# Mutational analysis of a minibinder against zebrafish EphB4b

An arginine on a highly charged loop was the most distinctive residue of the target site, offering both a positive charge and a long side chain to pack against. It lay near a hydrophobic patch rich in methionine and cysteine on the ligand-binding domain of ephrin type-B receptor 4b from Danio rerio.

Target sequence: EEVLMNTKLETSDLRWTIYPSGDPEWEEMSGLDEEGNSVRTFQVCPMDSSVSHWLRTRFIPRHGASQVYVEIRFTMMECSAMPASFRTCKETFNLYYYQSDEDTASATHPAWMENPYSKVDTVAADFLLRRGGERKSNVKTVRVGPLSKKGFYLAFQTQGACMALLSVRVFFKKCPAVSR

Starting binder, 66 residues: MKKLETIEEFKKELERVAKEADEMSLEELKEALEKFYEFVDENPEEVPPSFFSIIFRLNIKASFRR

Here is the predicted structure of the unmutated complex.
Amino acid sequence: EEVLMNTKLETSDLRWTIYPSGDPEWEEMSGLDEEGNSVRTFQVCPMDSSVSHWLRTRFIPRHGASQVYVEIRFTMMECSAMPASFRTCKETFNLYYYQSDEDTASATHPAWMENPYSKVDTVAADFLLRRGGERKSNVKTVRVGPLSKKGFYLAFQTQGACMALLSVRVFFKKCPAVSR
Amino acid sequence: MKKLETIEEFKKELERVAKEADEMSLEELKEALEKFYEFVDENPEEVPPSFFSIIFRLNIKASFRR
């Protein structure tokens, strides 16, 4: 496999783009993973499911890949652990992608919605964070494609899930020994 | 650890713990979280979303600390 991006290997701010800004908003912060490593995390705890909270990566060159795999490590709060007044809590998030021949995405472009973003999957947690705390995180791997442009962006969208991204790793599988 | 009885006590303690969390023992942090959740359960309409976001962050810290 060839790795296109791995947030665990970054030593500085990831500089991903969020929408909307305000209270709440996606926040980048230092955290620890299950093994005690320092990692850059993104966290958001929305209390209003009528507002979608988006987080978009930097531009990822595809390096010839027609599809990639996205390994996502995350925590998510169990809805029963949320205040009783939050009746529209969710326990999933959505993954989108947007491919482009240019690294020109901004805070206002592309529009933060399905089309121009392409939905990949609705990702559910196997383990939910309760008030007593759990030492487990979720790991999900999702296939993203088809890819034909020079690169792409990934976008994470929540509509009422209180969650944190612990790491994101993007890779593709090379053909074994085909050129020998 | 005393019960939090007013929104003012809750806010003051939440801000203190958020500032000091990395220096607190795991047991102290978990006890604080229990008090915060107790207040939220008893006063669900009084806690602003931004305060619950802080509780979530503290819960994550407690989950992965030894």
């Amino acid at each position: 496999e060839e790795v296109l991006m791995n947030t665990k290997l970054e030593t500085s701010d990831l500089r991903w783009t969020i929408y909307p800004s305000g209270d709440p908003e996606w926040e980048e912060m230092s955290g620890l993973d299950e093994e005690g490593n320092s990692v850059r995390t993104f966290q958001v705890c929305p209390m209003d499911s009528s507002v979608s909270h988006w987080l978009r990566t930097r531009f990822i060159p595809r390096h010839g890949a027609s599809q990639v795999y996205v390994e996502i490590r995350f925590t998510m709060m169990e809805c029963s652990a949320m205040p009783a007044s939050f009746r529209t809590c969710k326990e999933t998030f959505n993954l989108y992608y947007y491919q482009s021949d240019e690294d020109t995405a901004s805070a206002t472009h592309p529009a933060w919605m399905e089309n121009p973003y392409s939905k990949v999957d609705t990702v559910a947690a196997d383990f939910l964070l309760r008030r007593g705390g759990e030492r487990k995180s979720n790991v999900k791997t999702v296939r993203v494609g088809p890819l034909s442009k020079k690169g792409f962006y990934l976008a994470f969208q929540t509509q009422g899930a209180c969650m944190a991204l612990l790491s994101v790793r993007v890779f593709f599988k090379k053909c074994p020994a085909v050129s020998r | 650890m005393k019960k939090l009885e007013t929104i003012e006590e809750f806010k003051k303690e939440l801000e203190r713990v958020a500032k000091e969390a990395d220096e607190m023992s795991l047991e102290e942090l978990k006890e604080a979280l229990e008090k915060f959740y107790e207040f939220v359960d008893e006063n669900p309409e009084e806690v602003p979303p931004s305060f619950f976001s802080i509780i979530f962050r503290l819960n994550i810290k407690a989950s992965f600390r030894r």

All structures and binding outcomes described here were predicted, and none was measured.

In the starting model, binder helix 2 met that arginine, target Arg131, through Tyr37 and Asp41. Helix 3 supplied most of the interface, placing Phe52 and Phe56 on the hydrophobic patch and Phe64 near target Thr75 and Arg135. Each variant was compared with its parent, the best design at that point.

## S63A

S63A, near the end of helix 3, scored above the starting design and became the parent. Ser63 had only grazed the target loop, whereas Ala63 rested against its Gly133 and Glu134. Alanine's greater preference for a helix may have steadied this segment.

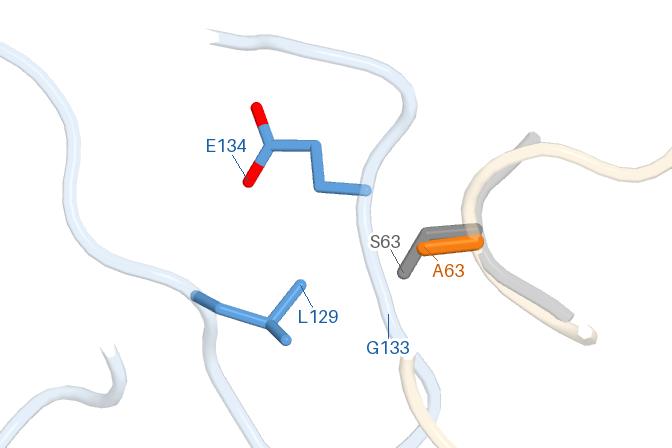
S63A beside target Leu129, Gly133 and Glu134, with the old side chain gray, the new one orange and target residues blue. These views use one predicted model apiece and draw its polar contacts as dashes; a bond that most other predictions lack is treated as absent in the text.

## S50T, N59Q and A63S

The combination of S50T, N59Q and A63S scored below the parent. Thr50 touched target Asp23 and Met47 but lacked serine's hydrogen bonds to Asp23. Gln59 lost the bonds from Asn59 to the backbone of target Arg130 and Gly132, and Ser63 made only glancing contact. Any of these losses could have contributed.

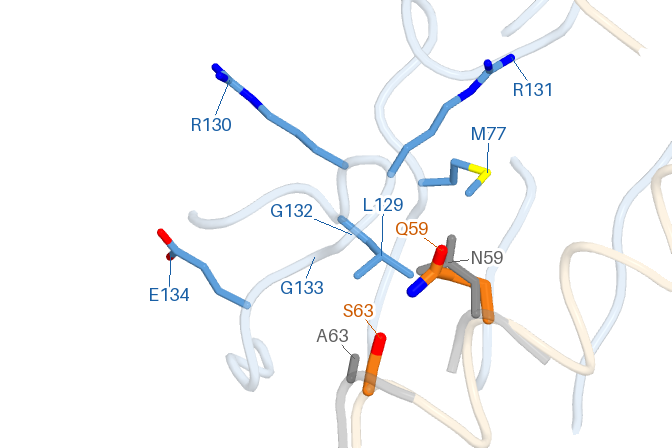
N59Q and A63S with target Met77 and the loop from Leu129 to Glu134.

## A62L

A62L left the score essentially unchanged and was not retained. Both alanine and leucine at this helix 3 position merely brushed target Gly132, suggesting that the added bulk found little to engage.

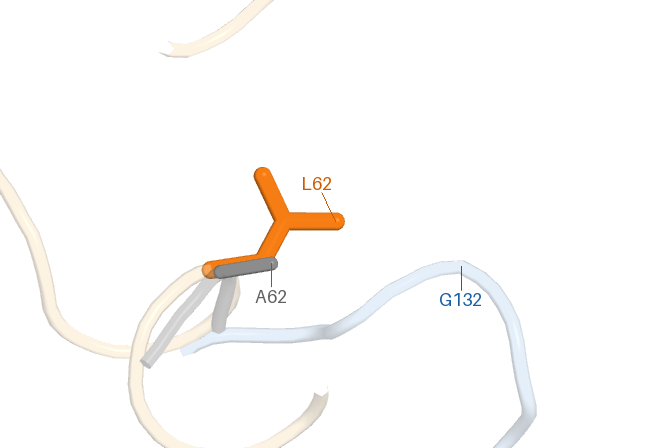
A62L beside target Gly132.

## S50N, A62L and A63S

A variant carrying S50N, A62L and A63S scored about level with the parent, which was kept. Asn50 lost the side-chain hydrogen bond to target Asp23, Leu62 remained peripheral, and Ser63 bonded to the backbone of target Glu134. The gains and losses may have offset one another.

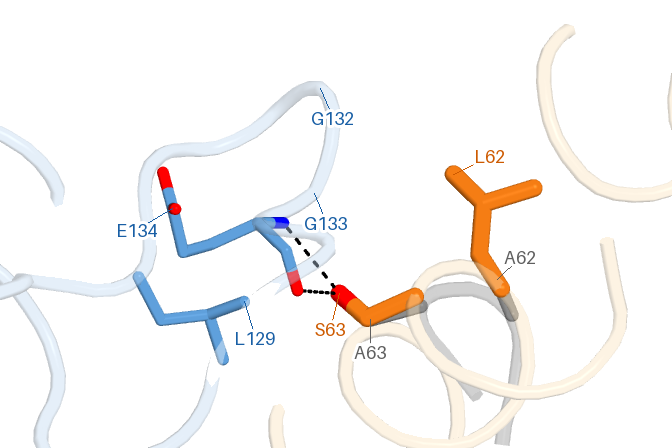
A63S and A62L with target Leu129, Gly132, Gly133 and Glu134.

## Y37V, P49H and F56E

With Y37V, P49H and F56E, the modelled interaction became far weaker, and the binder could not be placed reliably. In the parent, Tyr37 had lain against target Arg131, Pro49 against Met47, and Phe56 against Cys45, Met77, Leu129, Cys162 and Met163. Burying a charged glutamate in that nonpolar patch was a plausible cause, although its effect was not isolated.

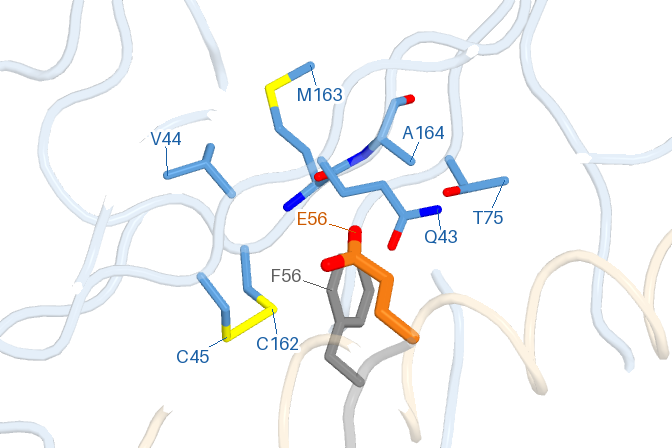
F56E with target residues including Cys45, Cys162, Met163 and Ala164.

## S50N

S50N alone made no appreciable difference to the score and was set aside. Early in helix 3, Asn50 stayed in contact with target Asp23 but lost serine's hydrogen bonds to it, implying that they were dispensable in this parent.

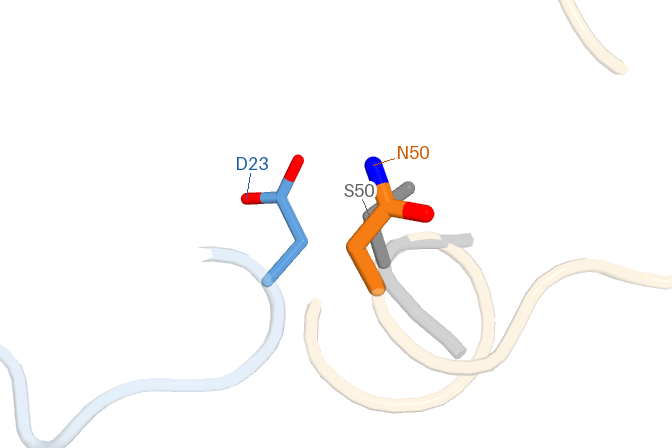
S50N beside target Asp23.

## N59I

N59I was inferior by the score. Ile59 reached from helix 3 to target Met77 and Arg131, but its hydrocarbon side chain could not reproduce asparagine's hydrogen bonds to the Arg130 and Gly132 backbone. In this background, the new packing apparently did not repay that loss.

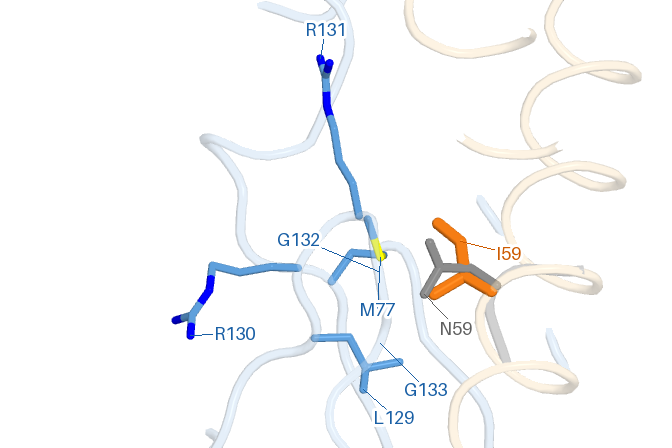
N59I with target Met77 and the loop from Leu129 to Gly133.

## A63D

The modelled interaction weakened with A63D. Asp63 contacted target Leu129 and Arg135 in place of Gly133 and Glu134, without forming a salt bridge. Aspartate's poor helix propensity, or an unpaired charge near Glu134, may have been responsible.

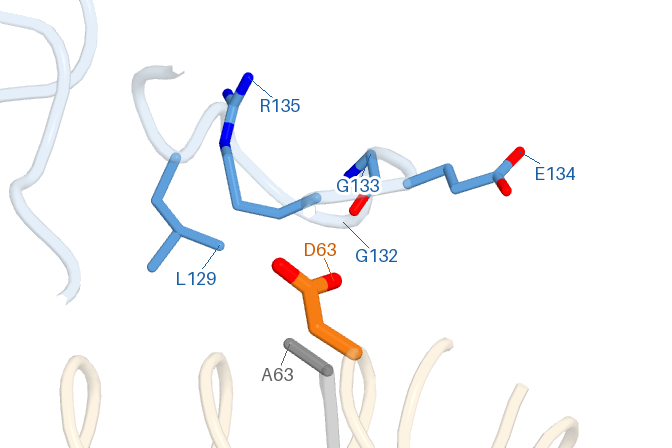
A63D with target Leu129 and the stretch from Gly132 to Arg135.

## V40Q

V40Q, in helix 2, scored below the parent. Both side chains lay against target Pro83, so that contact alone did not explain the decline. The nonpolar proline ring may have suited compact valine better than flexible, polar glutamine.

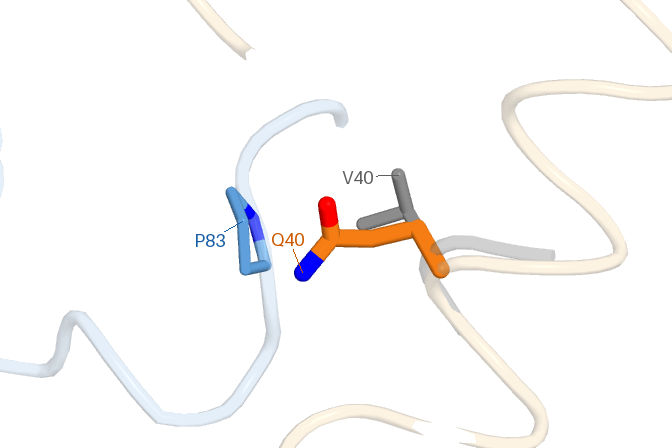
V40Q beside target Pro83.

## I54L, A63S and R66Q

Together, I54L, A63S and R66Q roughly matched the parent's score and were not carried forward. Neither residue at position 54 touched the target consistently. Ser63 contacted target Glu134 and Arg135, while the terminal Gln66 bonded to the backbone of Gly132 and Gly133. Losses elsewhere, including the contact of binder Pro49 with target Met47, may have cancelled these gains.

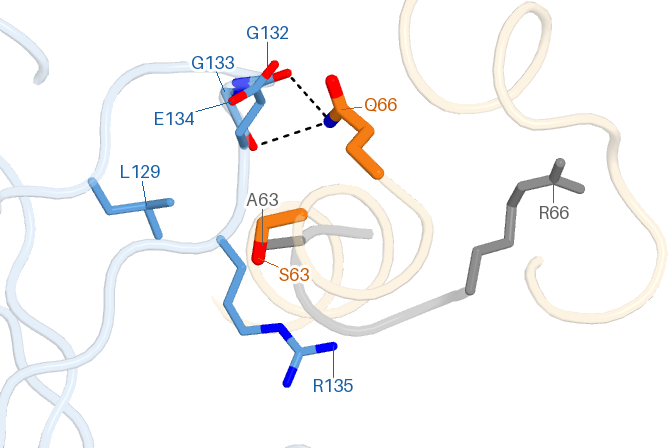
A63S and R66Q with target Leu129 and the stretch from Gly132 to Arg135.

## N59I, A62L and A63S

The variant combining N59I, A62L and A63S was superior by the score and became the parent. Ile59 traded asparagine's hydrogen bonds for hydrophobic contact with both Met77 and Leu129 of the target. Leu62 now settled against target Gly132, and Ser63 bonded to the Glu134 backbone.

N59I alone had been unfavorable, and the other two had been neutral alongside S50N. The benefit therefore appeared to depend on the combination, perhaps because Leu62 and Ser63 held the loop that Asn59 had previously secured.

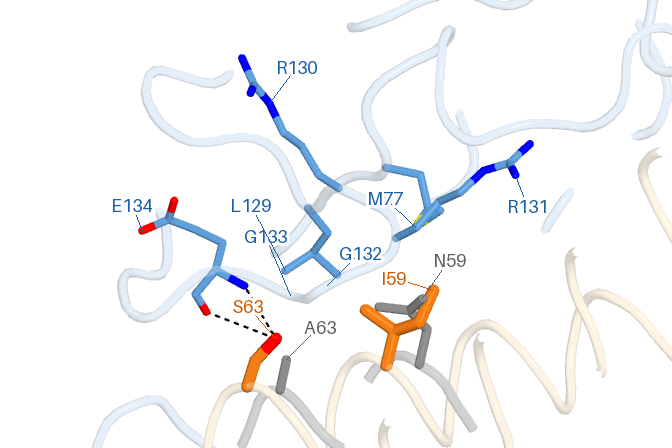
N59I and A63S with target Met77 and the loop from Leu129 to Glu134.

## I60L, S63A and R66Q

Introducing I60L, S63A and R66Q weakened the modelled interaction. Leu60, in helix 3, made closer contact with target Gln43 and Thr75, and Gln66 removed a positive charge near target Arg135. Ala63, however, lost the hydrogen bond to the Glu134 backbone. That bond may have mattered more without Asn59, but no single mutation could be blamed.

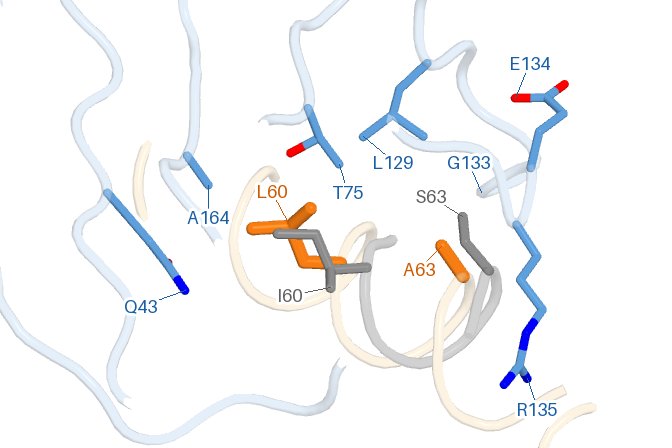
S63A and I60L with target residues including Gln43, Thr75, Gly133 and Glu134.

## F56L

F56L scored above the parent and was carried forward. In the middle of helix 3, Leu56 kept phenylalanine's contacts with target Met77, Cys162 and Met163 but gave up Leu129 and Ala164. No added contact explained the gain, though a smaller nonpolar side chain may have let the helix sit more comfortably.

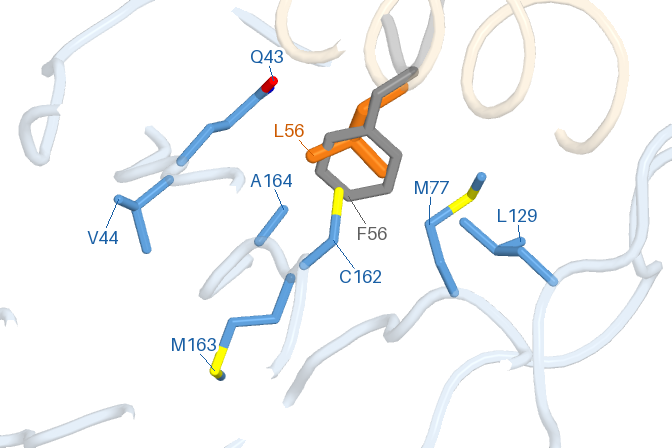
F56L with target residues including Met77, Leu129, Cys162 and Met163.

## P49G

The score held about steady with P49G, and the parent was kept. Pro49, at the start of helix 3, had rested on target Asp23, Pro24 and Met47, whereas glycine scarcely reached the surface. This packing seemed to contribute little.

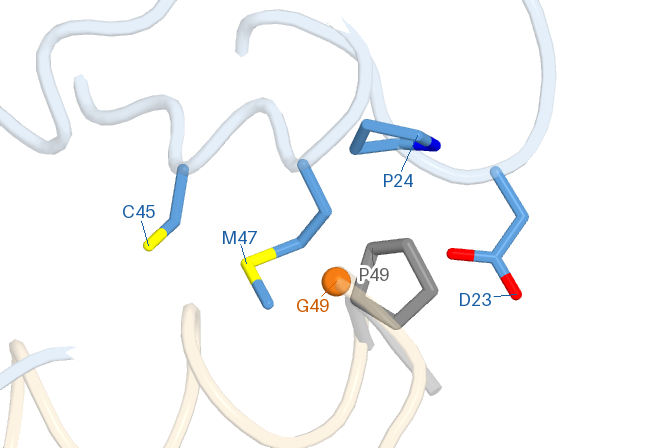
P49G with target Asp23, Pro24, Cys45 and Met47.

## S63G

S63G scored far below the parent. Gly63 lost both the packing and the hydrogen bond to target Glu134, and binder Phe52 and Phe64 lost contact with target Met82 and Thr75, respectively. Glycine probably loosened the helix end as well as releasing the loop.

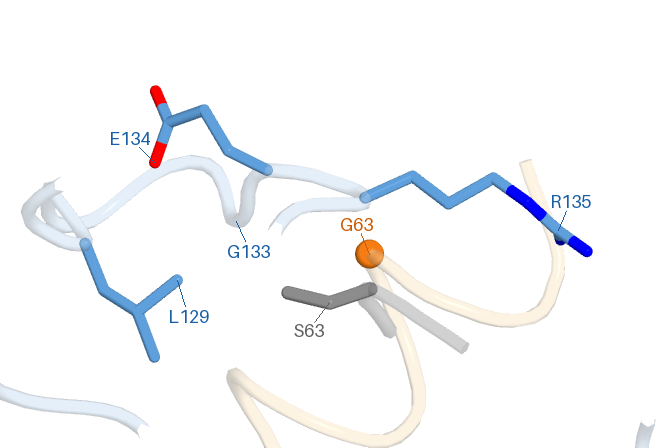
S63G with target Leu129, Gly133, Glu134 and Arg135.

## Final design: F56L, N59I and A62L

The best design carried F56L, N59I and A62L, with position 63 returned to serine. It scored far above the start, and its interface was predicted with confidence.

Final sequence: MKKLETIEEFKKELERVAKEADEMSLEELKEALEKFYEFVDENPEEVPPSFFSIILRLIIKLSFRR

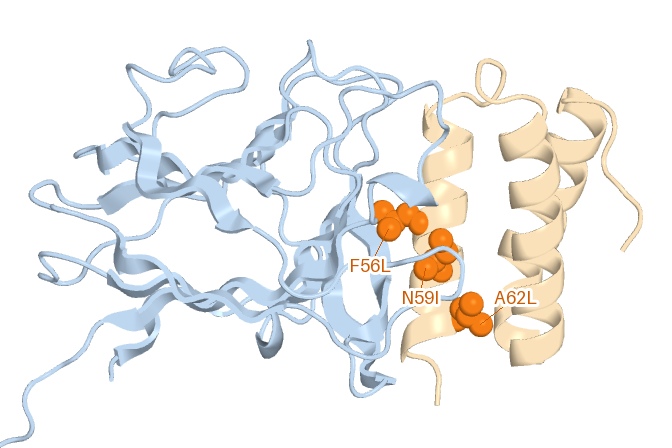
The final complex, with the target pale blue, the binder pale orange and the side chains changed by F56L, N59I and A62L as orange spheres.

## What the predictions favored

The predictions favored a nonpolar face on binder helix 3, with Phe52, Leu56 and Ile59 gathered around target Met77. Leucine was preferred to phenylalanine at 56, while isoleucine at 59 helped only in company with Leu62 and Ser63. Position 63 suited a small, uncharged side chain: alanine alongside Asn59, or serine bonded to the target Glu134 backbone alongside Ile59.

On helix 2, valine was preferred to glutamine at 40, against target Pro83, and Tyr37 and Asp41 engaged Arg131 through packing and a salt bridge. Phe64 made broad contact near the end of helix 3, although it, Phe52 and Asp41 were never varied. Positions 49 and 50 tolerated glycine and asparagine, respectively. The models argued against glycine or aspartate at 63, against replacing Asn59 without other support for the target loop and, less certainly, against a charge at 56.